Student: The target is a TetR-family bacterial transcriptional repressor from Wenxinia marina.

Target sequence: MKDLAGAAGMSAGNFYRYFSSKDAIIEAMVAHDLTEVDGAMRVVLGAGDPRETLLAALAERIDDAACRSDGAIWAEIEAAAIRRPAVRQSLERLEATIARSITRVFARMSGLPEAEAHSRFQAHAQLLIVIVKGATVQLGRGHEDAADHAELRRLVLRTVGQLLDDVATTARKTTE

Starting minibinder: SIEEMREPMKKYAKENGGSEHTFDVAFKLAEIFIDEQGKEYSKEEILEIFKKAFDLVEELLLED

Tutor: Every structure and binding outcome here is a computed prediction, not a measurement.

Student: In the first trial, is binding better after F27Y+L29F, or not?

Tutor: It's predicted to be far worse, with no reliable bound arrangement. In the starting design, L29 nestles against the target's F19, I25 and M29, while F27 only grazes target R68. A bulky ring at 29 may crowd that greasy patch, but the swaps aren't tested separately.

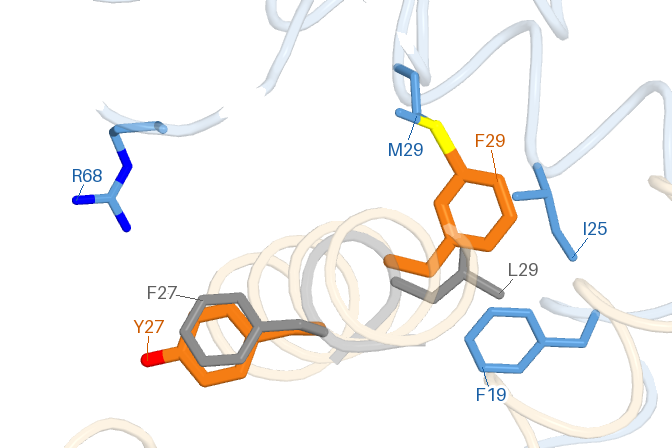
F27Y+L29F near target F19, I25, M29 and R68, with old side chains gray, new ones orange and target residues blue. In every panel, a dashed line is a polar contact in that particular model; only those that persist from model to model count as bonds in the text.

Student: Could E36D weaken the interaction with the target?

Tutor: Unlikely; predicted binding stays similar. The shorter acid still leans on the target's Y18 and adds a hydrogen bond to it, to no evident benefit. The starting design remains the incumbent.

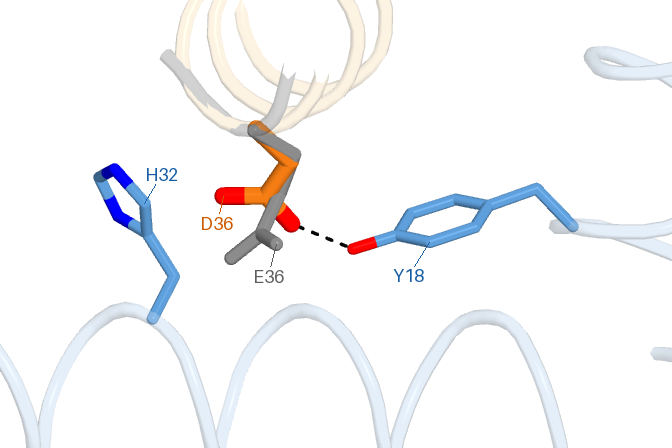
E36D beside target Y18 and H32.

Student: Would Q37N+V57A be preferred over the incumbent?

Tutor: Yes, it's predicted to bind better, and it becomes the incumbent. Neither position, on helices 2 and 3, touches the target steadily before or after. Elsewhere, binder H21 gains a hydrogen bond to target E76, but that also appears with E36D, so the contacts don't explain the gain.

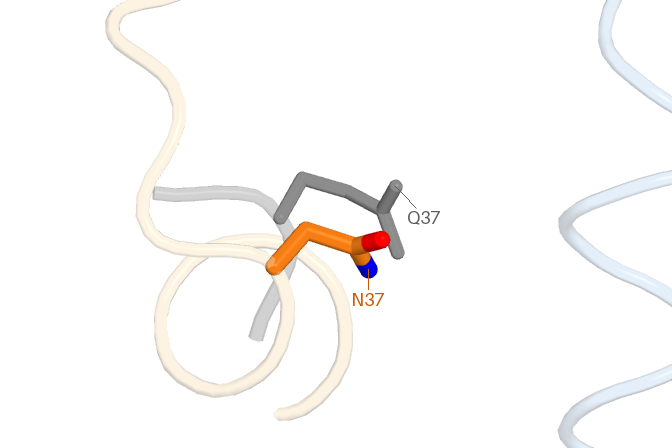
Q37N, with no target residue near enough to draw.

Student: Does L29A+F33H do anything to binding at all?

Tutor: Yes, it greatly weakens predicted binding, and no dependable complex emerges. On the incumbent's helix 2, L29 meets target F19 and M29, and F33 lies against target N14, F15, Y18 and F19. A tiny alanine and a more polar histidine probably cover that largely nonpolar surface poorly.

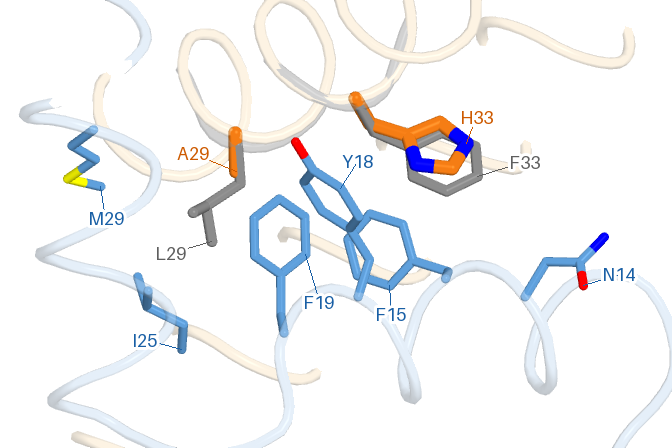
L29A+F33H laid onto the earlier pose, with target N14, F15, Y18, F19, I25 and M29.

Student: Does A53Y+L56A make this a better binder?

Tutor: No, a far worse one in the prediction, without a trustworthy placement. On the incumbent's helix 3, A53 sits against target F15, and L56 against target F19 and I25. Tyrosine may not fit the first spot, and alanine may leave a hollow at the second.

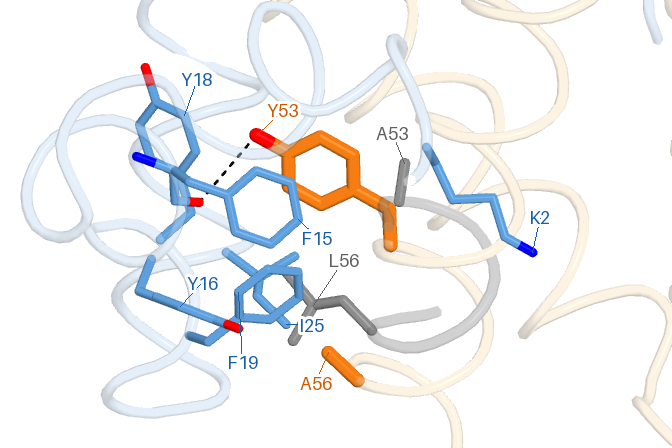
A53Y+L56A with target K2, F15, Y16, Y18, F19 and I25.

Student: Is binding diminished in the A53I+L56F variant?

Tutor: Yes, predicted binding is sharply diminished, again with no convincing complex. Both side chains stay hydrophobic but grow, so greasiness alone seems insufficient against target F15, F19 and I25. Both pairs enlarge position 53, which hints at limited room there, though both also replace L56.

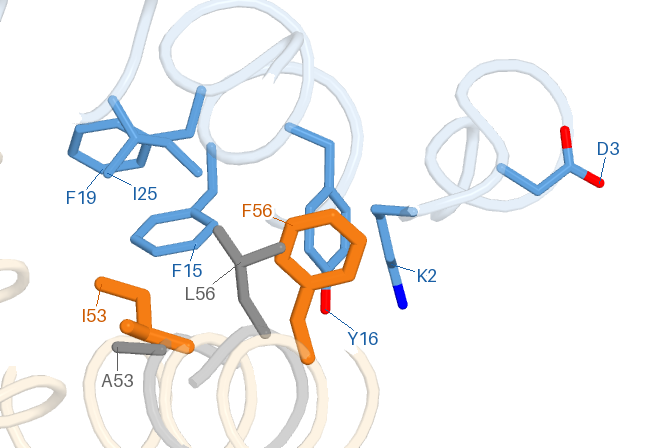
A53I+L56F laid onto the earlier pose, with target K2, D3, F15, Y16, F19 and I25.

Student: Is binding better after L29A+D64N?

Tutor: No, it's expected to be much worse, and its position on the target is uncertain. Alanine removes most of the side chain that meets target F19 and M29, while asparagine removes the charge behind the binder's terminal salt bridge to target K22. Either loss could matter.

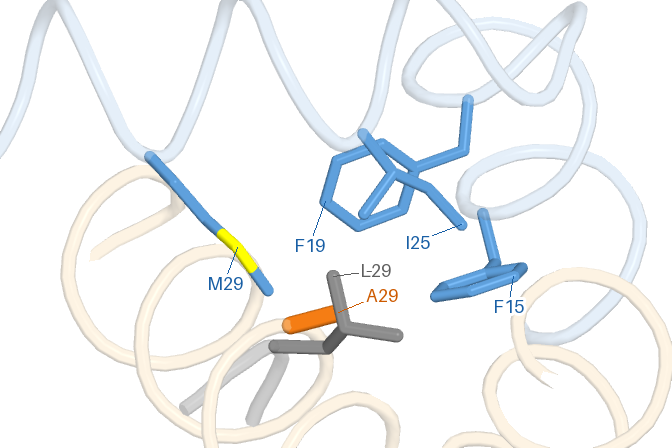
L29A with target F15, F19, I25 and M29.

Student: Could I32L+L60Q weaken the interaction?

Tutor: Yes, it likely weakens it greatly; no credible binding mode is found. The incumbent's I32 fits among target F19, A28, M29 and H32, and its L60 rests on target K22 and I25. Leucine branches differently from isoleucine, and glutamine puts a polar group at a hydrophobic contact, but their shares of the damage are unknown.

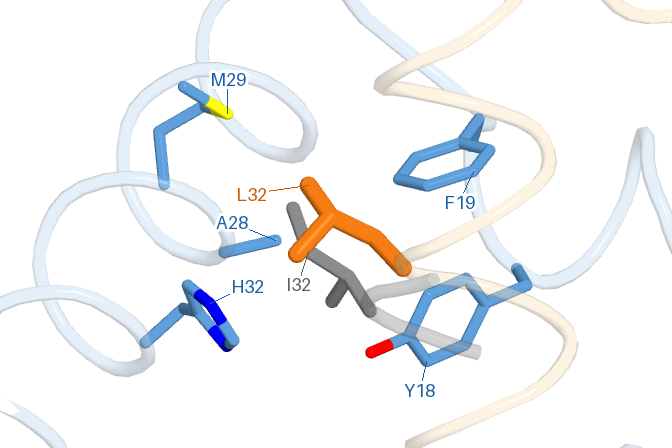
I32L with target Y18, F19, A28, M29 and H32.

Student: Would F33Y be preferred over the incumbent?

Tutor: No; neither is predicted to bind better, so the incumbent stays. Tyrosine keeps phenylalanine's contacts with target N14, F15, Y18 and F19. The shared ring seems to do the work, and the hydroxyl is merely tolerated.

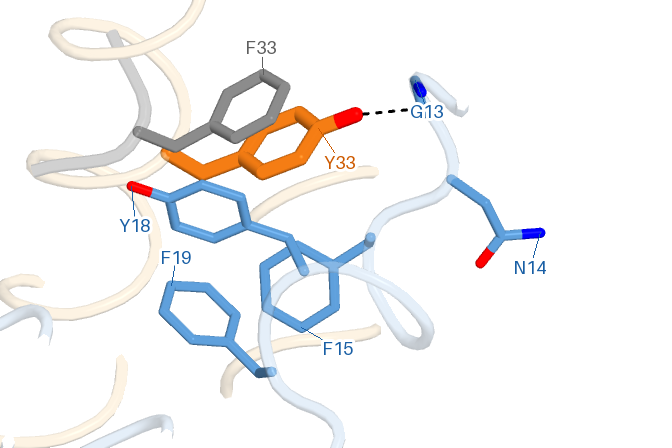
F33Y with target G13, N14, F15, Y18 and F19.

Student: Does E36D do anything to binding now that the incumbent carries Q37N+V57A?

Tutor: Not really, it's neutral in the prediction and isn't kept. Aspartate touches target Y18 as glutamate does, this time without the hydrogen bond. Either length of acid appears to serve.

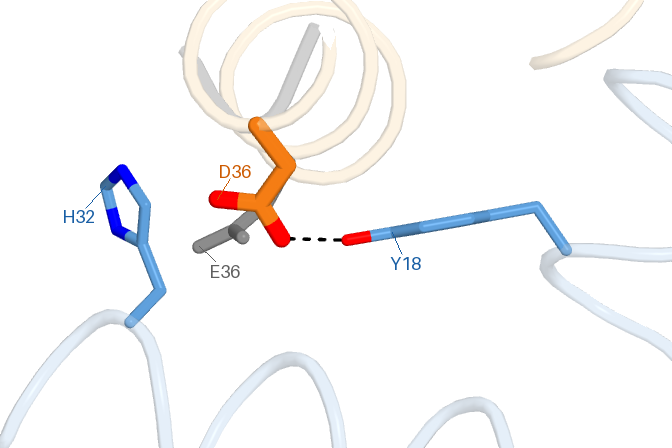
E36D next to target Y18 and H32.

Student: Does L61F make this a better binder?

Tutor: Yes, a far better one by prediction, and it is the new incumbent. In the binder's tail after helix 3, leucine only brushes target E76. Phenylalanine settles against target I26, E76 and I77, so its broad ring probably buries nonpolar surface that leucine leaves uncovered. Binder K52 and L56 also pick up target Y16.

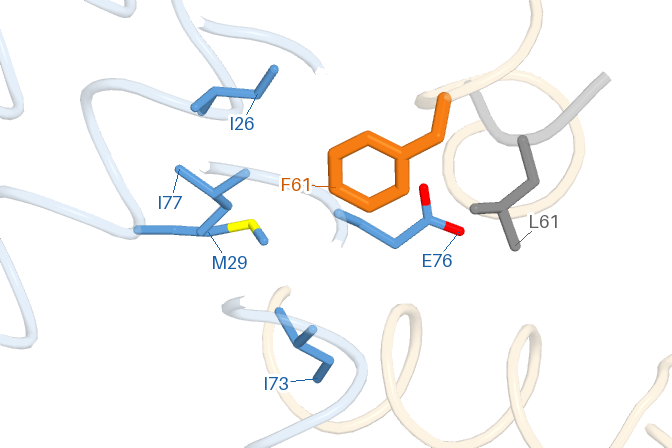
L61F, with the old binder laid onto the new pose, near target I26, M29, I73, E76 and I77.

Student: Is binding diminished with H21L+I49L?

Tutor: No; predicted binding is enhanced, and both swaps carry forward. On helix 2, L21 keeps histidine's contacts with target A72, I73 and E76 but gives up the hydrogen bond to E76. On helix 3, L49 meets target M10 and F15, as isoleucine does. Binder D24 and K28 also gain contact with target I73. Better nonpolar packing may outweigh the lost bond, though neither swap can be credited alone.

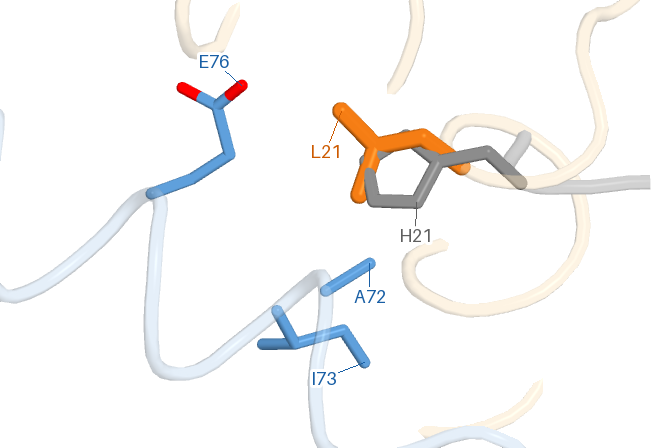
H21L with target A72, I73 and E76.

Student: Is binding better after F33Q+E44F, or not?

Tutor: It's modelled as far worse. Of the ring's partners, target N14, F15, Y18 and F19, glutamine keeps only F15. Position 44 makes no lasting target contact with either side chain, so losing the ring at 33 is the likelier cause.

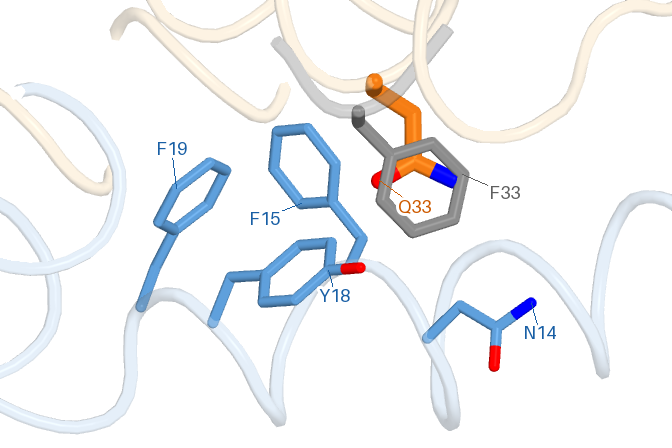
F33Q with target N14, F15, Y18 and F19.

Student: Could E31M+E59Q weaken the interaction?

Tutor: Yes, it likely weakens it. Methionine trades the binder's salt bridge with target R68 for a touch on target H32. Binder E59 has a hydrogen bond, involving backbone, with target K22, which glutamine hardly reaches. Acids plausibly suit these basic neighbours, though the pair doesn't show which matters more.

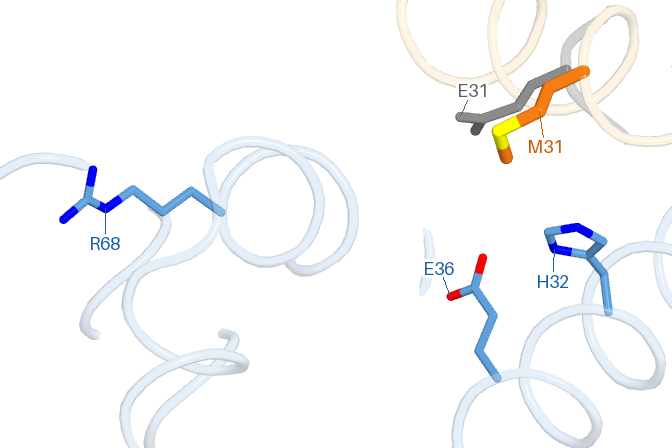
E31M with target H32, E36 and R68.

Student: Would F33M be preferred over the incumbent?

Tutor: No, the incumbent is predicted to bind far better. Methionine retains target F15 and F19 but loses N14 and Y18, and binder L49 slips off target F15. This swap comes alone, and with tyrosine tolerated, it suggests that the site wants a broad aromatic face which a flexible hydrophobic chain can't supply.

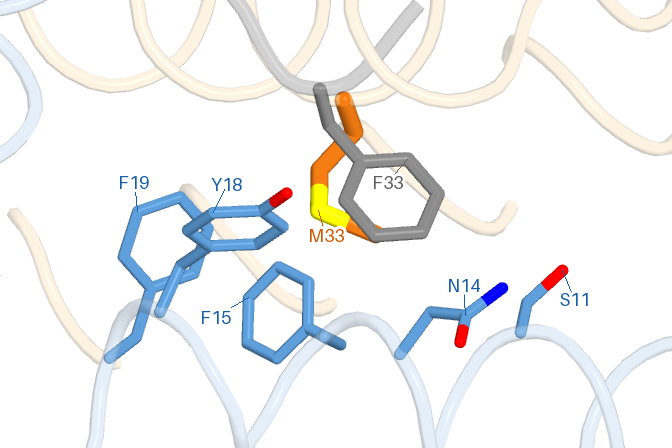
F33M with target S11, N14, F15, Y18 and F19.

Student: Does V25G do anything to binding at all?

Tutor: Yes, it weakens predicted binding severely. Valine presses against target I73, whereas glycine only skims target I73 and M29. Binder K28 also loses target I73, and binder F61 loses target I26. Glycine probably leaves a cavity and may loosen helix 2 as well.

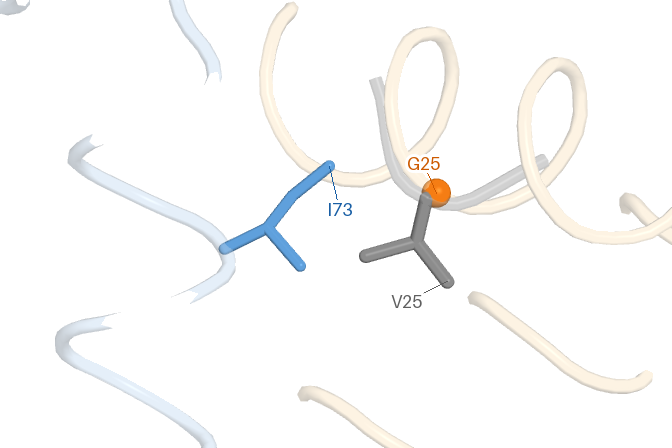
V25G beside target I73.

Student: Does L29F+E31K make this a better binder?

Tutor: No, the prediction is for a far worse one, sitting differently on the target. F29 keeps target F19 and I25 but exchanges M29 for Y18 and A28. K31 loses the salt bridge to target R68, unsurprisingly for a positive charge. Crowding and charge reversal could both contribute.

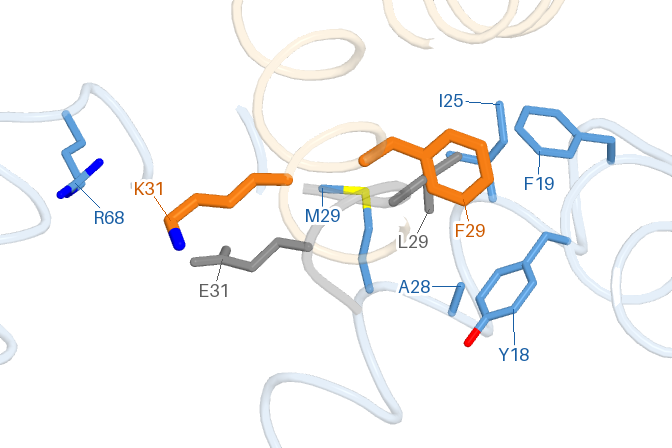
L29F+E31K with target Y18, F19, I25, A28, M29 and R68.

Student: Is binding diminished in the F61I+E63D variant?

Tutor: Yes, greatly diminished in the model. Isoleucine holds none of the ring's contacts with target I26, E76 and I77, while D63 gives up only glutamate's faint contact with target K22 and R83. Since leucine also does poorly at 61, the missing ring is the probable cause.

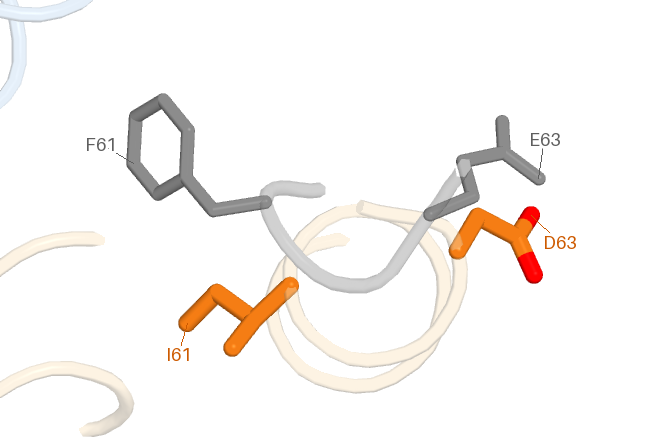
F61I+E63D, with the old binder laid onto the new pose and no target residue near enough to draw.

Student: Which design comes out best?

Tutor: The one carrying H21L+Q37N+I49L+V57A+L61F. It has a confidently modelled interface and is predicted to bind far better than the start.

Final sequence: SIEEMREPMKKYAKENGGSELTFDVAFKLAEIFIDENGKEYSKEEILELFKKAFDLAEELFLED

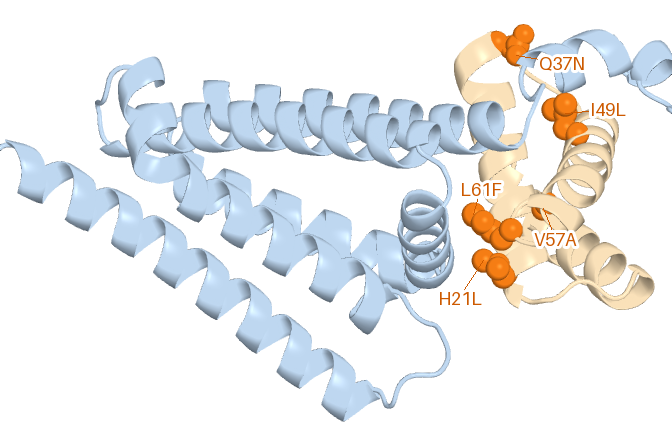
The final complex, with the target pale blue, the binder pale orange and side chains that differ from the start as orange spheres.

Student: So what does this target want from a binder?

Tutor: The predictions favor a closely fitted hydrophobic face on helices 2 and 3 and the tail. Single swaps give the clearest evidence: phenylalanine at binder position 61 against target I26 and I77, phenylalanine or tyrosine at 33 against target F15, Y18 and F19, and valine rather than glycine at 25 against target I73.

Paired swaps suggest, less firmly, keeping the binder's L29, I32, L56 and L60 around target F19, I25 and M29, a small residue at 53, and leucines at 21 and 49. They also favor acids at binder 31 and 59, facing target R68 and K22, while 36 accepts either acid.

The changes to avoid, on these predictions, are removing the rings at 33 or 61, shrinking or enlarging the central aliphatic side chains, making that face more polar, and placing a positive charge opposite target R68.